Substitutions in a nanobody against a Peptococcus ArsR-family regulator

The starting design is a 115-residue nanobody (VHH) modelled against an ArsR-family transcriptional regulator from Peptococcus. All structures here are computed, and whether a change helps or harms binding is a prediction that no measurement has checked.

Target sequence: MDKGQPAAGKGWDHLPGDQDLAALTTLFKVLGDPTRVRILWTLAQGQCCVVHIAEALGMSQSAISHQLRVLKGARLVKSTRDGRNRVYALDDDHVAQIFRQGLAHIMER

Starting nanobody: QVQLQESGGGLVQPGGSLRLSCAASGSLRIYVGFGWYRQPPGKQREWVATIIAFDLTNYADSVKGRFAISRDNAKNTVYLQMNDLKPEDTAVYYCNAKGWNGESWGQGTQVTVSS

In silico complex, binder last:
Amino acid sequence: MDKGQPAAGKGWDHLPGDQDLAALTTLFKVLGDPTRVRILWTLAQGQCCVVHIAEALGMSQSAISHQLRVLKGARLVKSTRDGRNRVYALDDDHVAQIFRQGLAHIMER
Amino acid sequence: QVQLQESGGGLVQPGGSLRLSCAASGSLRIYVGFGWYRQPPGKQREWVATIIAFDLTNYADSVKGRFAISRDNAKNTVYLQMNDLKPEDTAVYYCNAKGWNGESWGQGTQVTVSS
């Protein structure tokens, strides 16, 4: 029980403040867009470059690049280099689990 | 437009196993998901299994526990592992790729389960 115990009086006293609530709200607002959901769905199936995302969605590369900047700013996606190409993926395991749980929930119906 | 080609069908005894393959001419990642359908002799085509993002899967009740859909993105291939096959599983099996703007179908592969 040693590791992960909150410091005396601090663990439960550090409930989300206004900044944390605003950040969480922004996260869900960024997720709440049909185009961004489709990009995230594509990336949930593997890392992908702008060209292939644009092809998958039937959109211009400039429109997809814009959406990826929004997603990256919200820390929903990350980019890395693969040779000369920039590839995108879901930002981390927390983002993947949030999206996975959402997909699993709607598929239960 | 992706082209899908099924393979792995054949004649098998009841209780046997087959693995169907569906080779895609392009990357699997650009699709919404993939499915297997089958058309038994003299019947309408029916859904068998679906795989989507995060390899989330779903199955028709008649095949649940016996069939497993999977994919290998590196090989651009979707699979259907069919175990404990029954005569009722006899059908032409079709691979389906659902995209954001349409879908593609393979030509089908025959599976016959007979003594």

Numbering runs sequentially along each chain and follows no antibody scheme. The nanobody sits on a mostly helical surface, with all three CDRs meeting target W41. In CDR1, R29 lies against target Q45 and G46, I30 touches target H52 and A56, and the backbones of Y31 and V32 hydrogen-bond to target Q45 and W41, respectively. In CDR2, I52 and A53 contact W41, F54 nestles among target A44, L90, A96, F99 and R100, and L56 covers target L103 and A104. W100 of CDR3 rests on target R38 and W41, while framework R71 and N73 hydrogen-bond to Q45.

Every substitution is in the nanobody, and each variant is built from and compared with the current lead, initially this design.

1. F54→V + L56→W + W100→E ranks far worse than the starting design. The variant has no reliable pose, so its contacts are unknown. It shrinks the side chain near target F99, enlarges the one on target L103 and puts a charge beside target W41, any of which could disturb nonpolar packing.

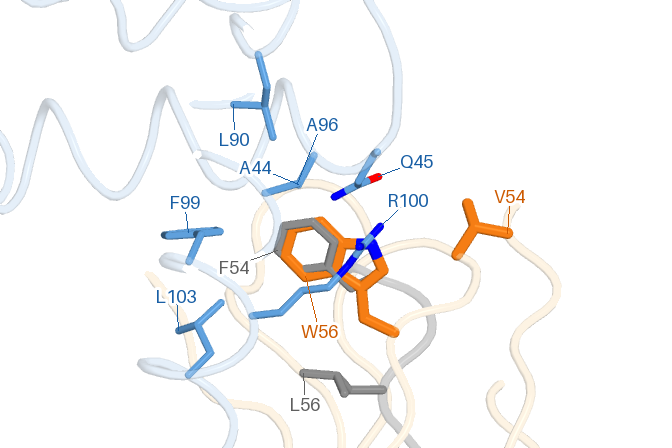
L56→W and F54→V near target A44, F99 and L103, with old side chains gray, new ones orange and target residues blue. Throughout, dashed lines are the polar contacts of just the one model drawn; a bond that most other predictions lack is treated as absent in the text.

2. V32→I + W100→F scores below the starting design, again without a dependable pose. Both original residues lie against target W41, and both replacements stay hydrophobic. The fit around that ring may be sensitive to shape, but neither substitution can be blamed individually.

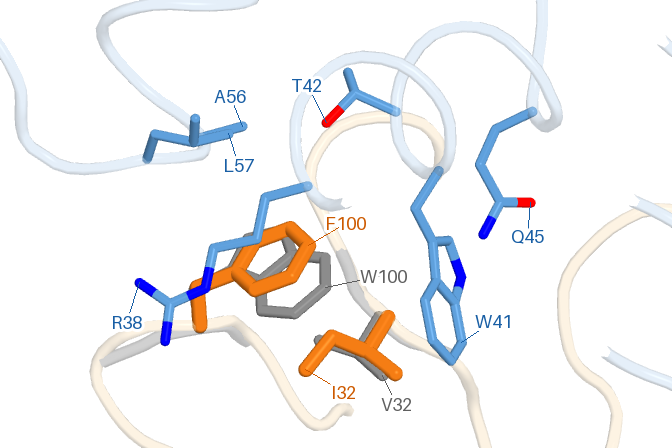
W100→F and V32→I with target R38, W41 and Q45.

3. V32→I + F54→Q ranks far worse, and its placement is uncertain. Glutamine brings a polar amide to the mostly nonpolar patch of target A44, L90, A96 and F99. That is a plausible cost, although I32 may contribute too.

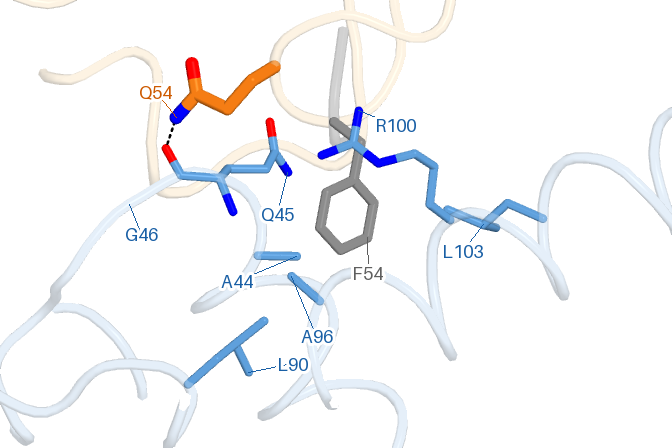
F54→Q with target A44, L90, A96 and R100.

4. R29→Y + I30→K + A53→P scores above the starting design and becomes the current lead. Y29 keeps the arginine's contacts, including a hydrogen bond to the target Q47 backbone, and also reaches target T42 and C48. K30 retains target A56 but loses H52, while P53 adds target A44 to its contacts with W41 and Q45. Nearby, nanobody D55 gains a salt bridge to target R100, though I52 and L56 lose some packing. The broader reach of the two new rings may account for the gain.

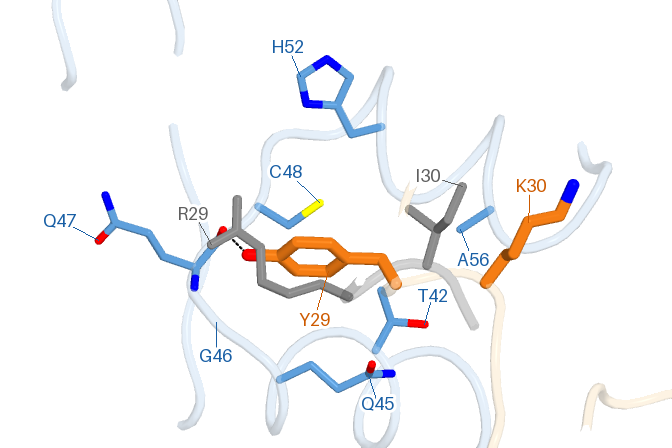
R29→Y and I30→K with target Q45, C48, H52 and A56.

5. W100→F + N101→H ranks better and takes over as the current lead. F100 keeps target R38 and W41 and adds L57. Whereas N101 had no lasting contact, H101 lies against L57 and hydrogen-bonds to its backbone. The pose shifts, moving Y29 away from target T42 and Q45 and onto H52 and E55, with a hydrogen bond to E55. W100→F also appears in variant 2, so its value probably depends on its surroundings, or the gain comes from H101.

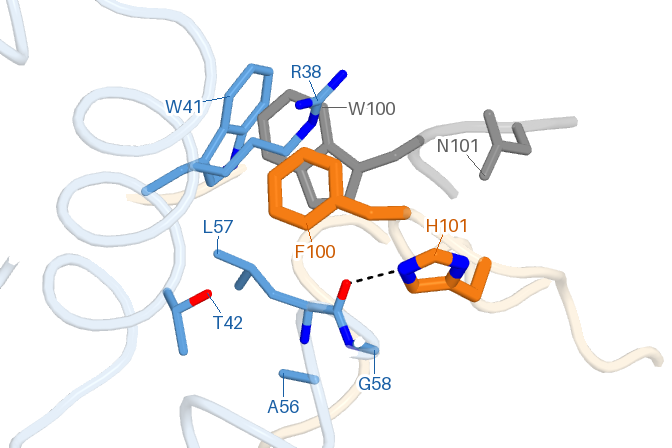
W100→F and N101→H with target R38, W41 and L57.

6. Y29→F + N58→K + F100→W scores far below the current lead. No trustworthy pose emerges. Phenylalanine lacks the hydroxyl with which Y29 can hydrogen-bond to target E55, a possible cause. The other substitutions add a charge near target M107 and bulk near target W41, and their effects cannot be separated.

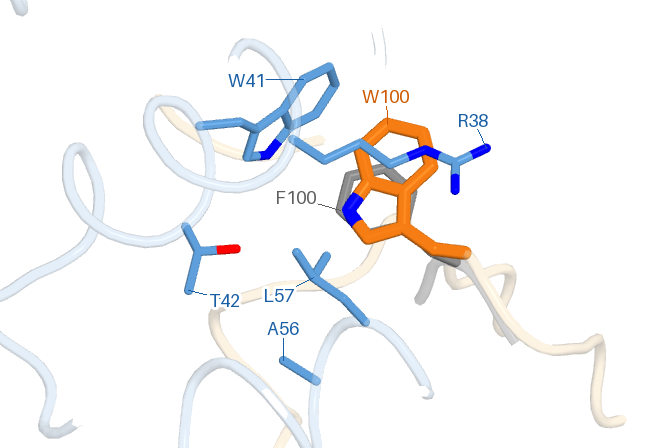
F100→W with target R38, W41 and L57.

7. F54→L + F100→Y ranks far worse. L54 keeps most of the phenylalanine's neighbours but loses target L103. Y100 hydrogen-bonds to target T42 and the R38 backbone, yet no longer lies against W41, and the V32 backbone also loses its bond to W41. The new polar contacts seem a poor exchange for the hold on this tryptophan.

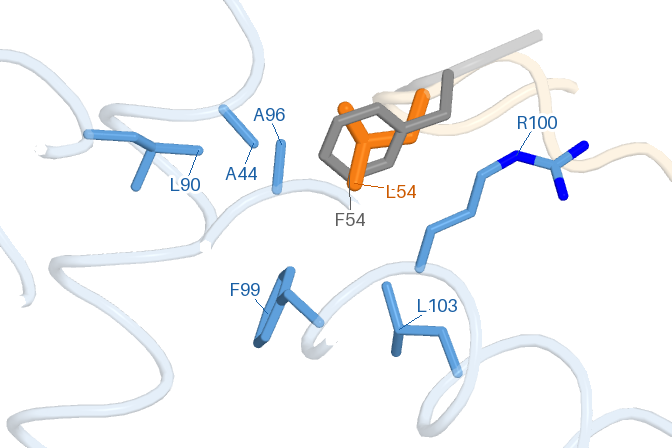
F54→L with target A44, A96, F99 and L103.

8. With V32→M + T50→L, the variant falls far below the current lead. M32 preserves the packing and backbone bond at target W41, and position 50 makes no sustained target contact before or after. The visible loss is at Y29, which leaves target H52 and E55. Extra bulk at either substituted site may displace CDR1.

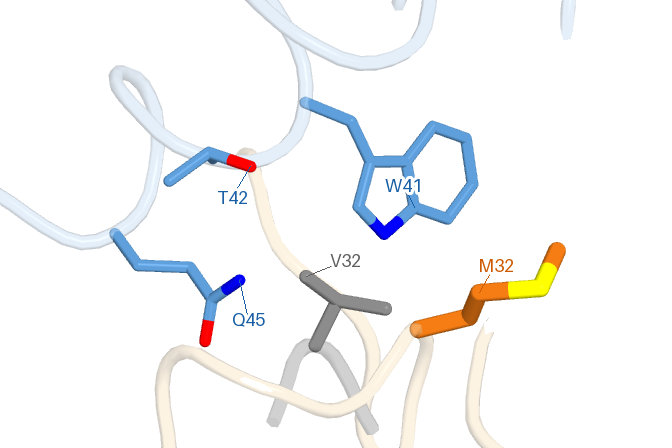
V32→M with target W41, T42 and Q45.

9. Y31→I + N58→K scores above the current lead and replaces it. I31 keeps the backbone hydrogen bond to target Q45, which needs no particular side chain. N58 only grazed target M107, but the longer K58 hydrogen-bonds to the backbone of target M107 and R109, and L56 gains contact with M107. This added grip at the target's C-terminus is a likely benefit, though I31 could also matter. K58 was present in variant 6, so it does not ensure a gain.

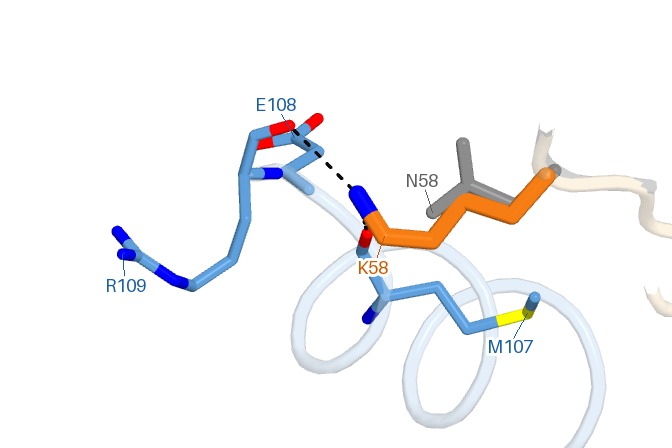
N58→K with target M107, E108 and R109.

10. F100→L + H101→F ranks far worse than the current lead. L100 still touches target R38 and L57 but loses W41. F101 covers target L57 and G58, but cannot make the histidine's hydrogen bond to the L57 backbone. Both losses plausibly weaken CDR3's hold, and a new contact between K30 and target A56 does not compensate.

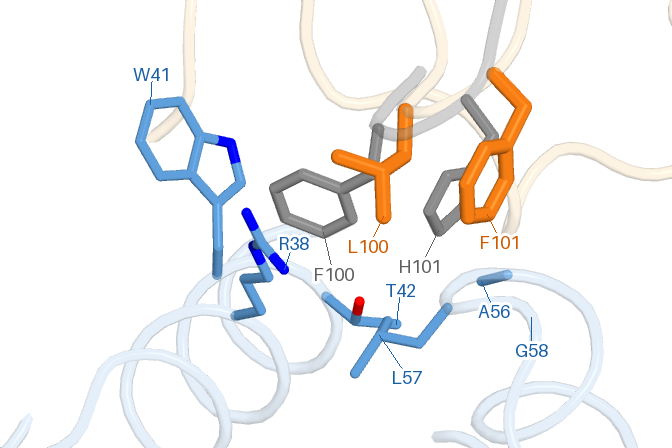
F100→L and H101→F with target R38, W41, L57 and G58.

11. Y29→Q + P53→T + K58→L scores far lower. Q29 keeps target H52 but loses E55, and L58 touches target M107 without the lysine's hydrogen bonds. T53 gains hydrogen bonds to target W41 and Q45, while the V32 bond to W41, the I52 contact with W41 and the R71 bond to Q45 disappear. The interface appears to loosen at its centre and both edges.

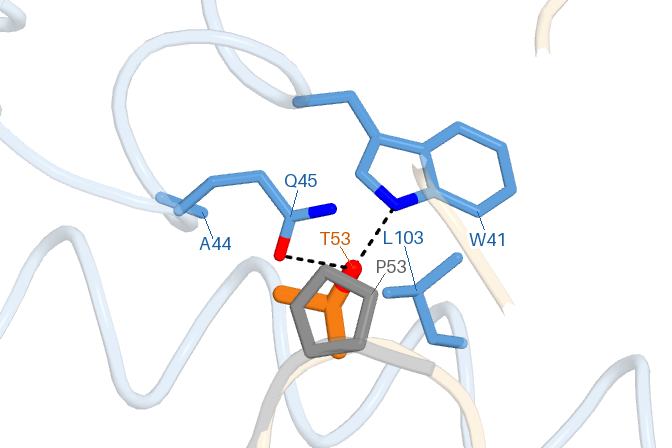
P53→T with target W41, A44 and Q45.

12. Y29→T + V32→I also ranks far worse. The short T29 touches target C48 and H52 but no longer reaches E55. I32 keeps the valine's contacts with target W41, and R71 loses its bond to target Q45. Losing the tyrosine is the clearest explanation, although every variant with I32 so far has ranked worse.

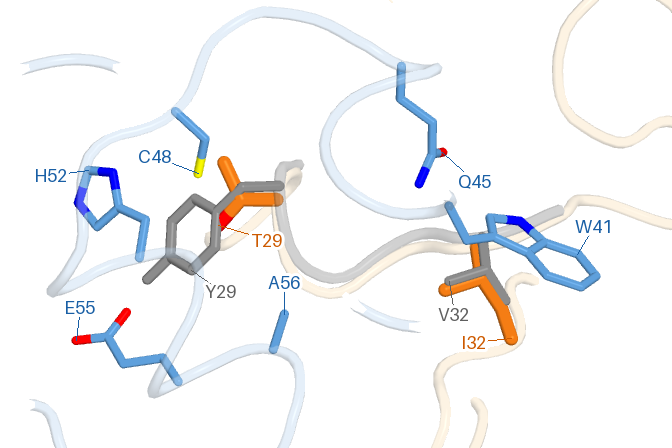
Y29→T and V32→I with target W41, C48, H52 and E55.

13. F54→Y + L56→H + K58→D lands far below the current lead. Y54 loses target A96. H56 hydrogen-bonds to the target R100 backbone but gives up packing against R100 and M107. D58 trades the lysine's backbone bonds for a salt bridge with target R109. Even this complementary charge does not rescue the variant, perhaps because positions 54 and 56 now bring polar groups to a largely hydrophobic helix face.

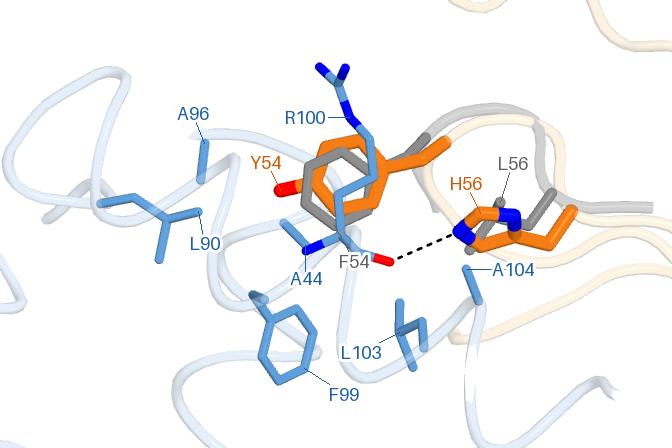
F54→Y and L56→H with target A96, F99, R100, L103 and A104.

14. Y29→N + L56→Y scores far below the current lead and cannot be placed with confidence. Asparagine is probably too short to span target H52 and E55 as Y29 does. Tyrosine may also crowd the spot where L56 fits against target L103, A104 and M107.

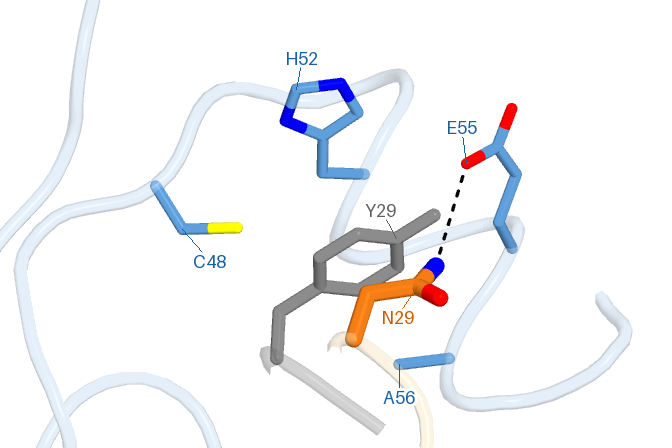
Y29→N with target C48, H52, E55 and A56.

15. I52→M + P53→Y + H101→L ranks worse. M52 keeps target W41 and M107 but loses L103. Y53 touches only target A44, losing W41 and Q45, which suggests that its ring is too large for the site. L101 spreads over target A56, L57 and G58 but lacks the histidine's hydrogen bond.

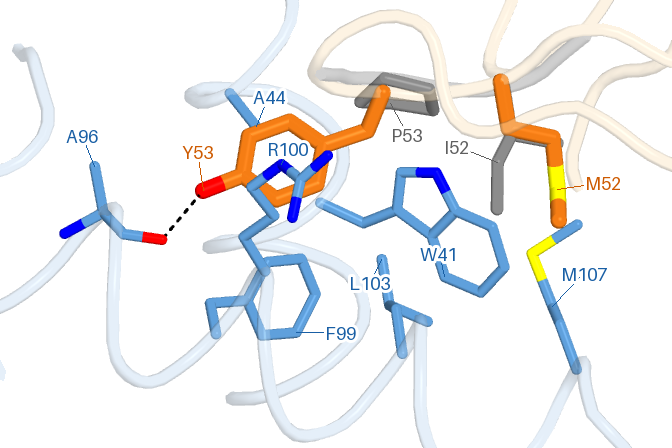
P53→Y and I52→M with target W41, A44, L103 and M107.

16. K30→Y + G33→Y + P53→V scores below the current lead. Y30 only brushes target A56, and Y33 makes no persistent contact, so the added rings gain little. V53 matches the proline's contacts with target W41, A44 and Q45. L56 loses target R100 and R71 loses its bond to Q45, but the contacts offer no clear cause for the drop.

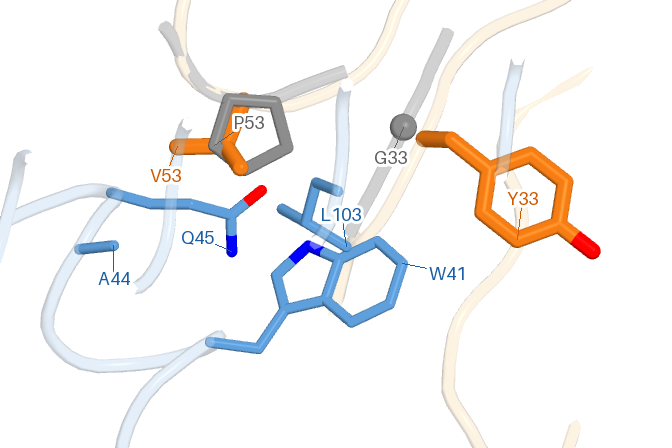
P53→V and G33→Y with target W41, A44 and Q45.

17. Y29→K + F54→P + F100→D ranks far worse, with no credible pose. It removes the aromatic rings that lie against target H52, F99 and W41. Although K29 could in principle pair with target E55, and D100 with target R38, charge appears not to replace the lost packing.

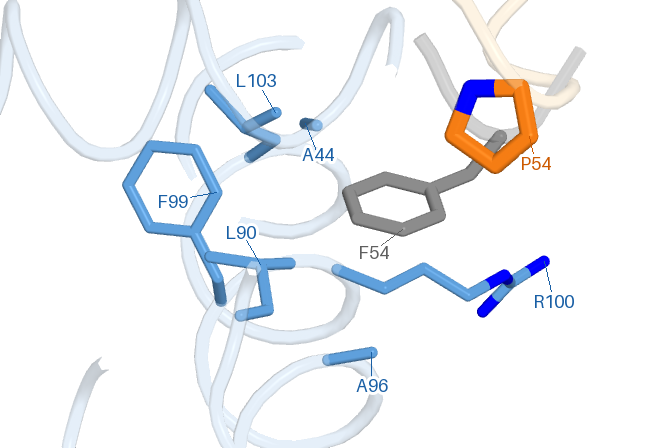
F54→P near target A44, A96 and F99, with the variant laid onto the earlier design's pose.

18. V32→A + P53→I + F100→W ranks better and becomes the current lead. I53 keeps target W41, A44 and Q45 and extends to F99 and L103, while F54 gives up L103. A32 and W100 preserve their predecessors' contacts, including W41. Fuller hydrophobic packing by I53 is the likeliest benefit, though it is not isolated. R71 loses its bond to Q45, so that bond seems dispensable, and the return of W100 shows that tryptophan is tolerated here despite variant 6.

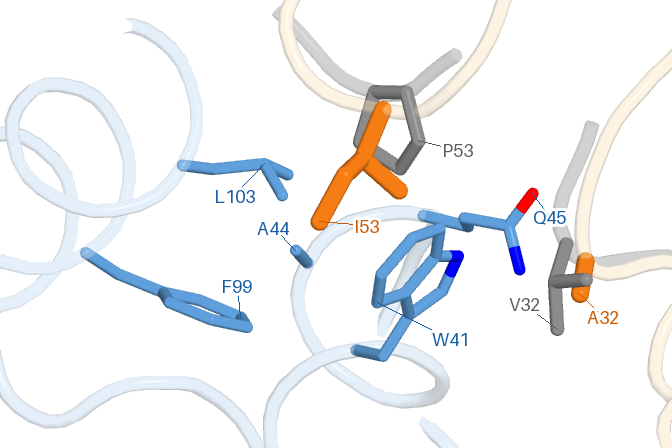
P53→I and V32→A with target W41, A44, F99 and L103.

19. K30→T + A32→P + I53→L scores far below the current lead. T30 settles against target A56, P32 and L53 keep the same target partners as before, and F54 regains target L103. Y29 loses its packing against target E55, but so small a change hardly explains the drop. Proline's backbone constraint or leucine's different branching may be involved.

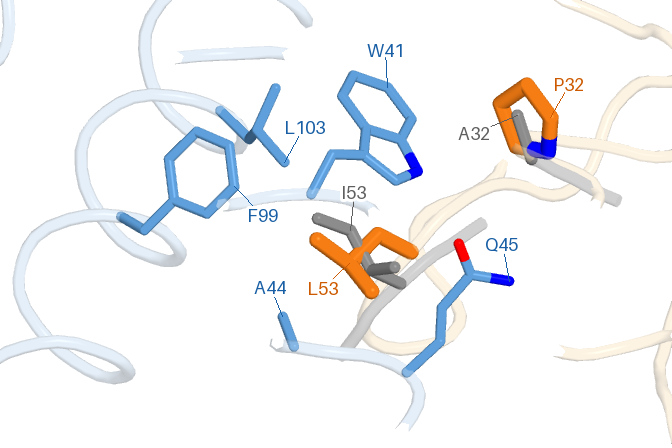
I53→L and A32→P with target W41, A44, F99 and L103.

The best design overall is variant 18, which ranks far better than the start in predicted binding and has a confidently modelled interface. It carries R29→Y + I30→K + Y31→I + V32→A + A53→I + N58→K + N101→H, with position 100 back at tryptophan.

Final nanobody: QVQLQESGGGLVQPGGSLRLSCAASGSLYKIAGFGWYRQPPGKQREWVATIIIFDLTKYADSVKGRFAISRDNAKNTVYLQMNDLKPEDTAVYYCNAKGWHGESWGQGTQVTVSS

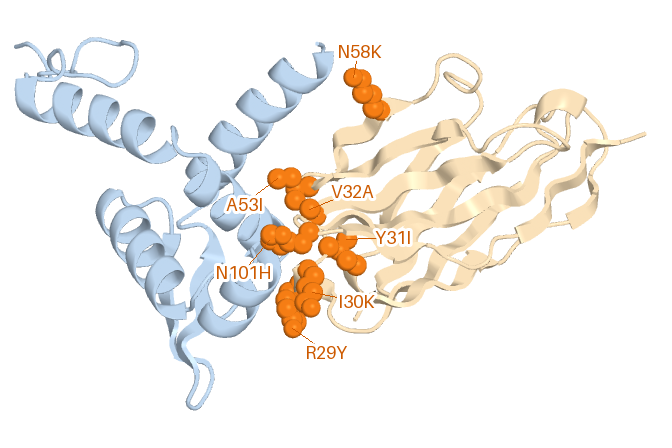
The final complex, with the target pale blue, the nanobody pale orange and side chains that differ from the start as orange spheres.

The predictions favor a binder that surrounds target W41 and covers the adjoining hydrophobic surface formed by target A44, F99, L103 and M107. On the nanobody, that means branched aliphatic residues at 52, 53 and 56 (isoleucine, isoleucine and leucine), phenylalanine at 54, and tryptophan or phenylalanine at 100. Alanine or valine at 32 suits the spot beside W41, and the backbone at 31 and 32 supplies hydrogen bonds to target Q45 and W41.

At the edges, the predictions favor side chains that combine packing with hydrogen bonding: Y29 at target H52 and E55, and H101 at target L57. Lysine at 58 is less certain, since in the final model it rests on target M107 and lies close to the like charge of R109.

The changes to avoid are those that accompany lower rankings: replacing Y29 or F54, placing larger residues at 32, putting aromatic rings at 53 or 56, and using acidic residues, leucine or tyrosine at 100. All were tried alongside other substitutions, so these are patterns and not isolated effects. Across them, a new hydrogen bond or salt bridge is not predicted to make up for lost packing around target W41 and the neighbouring helix.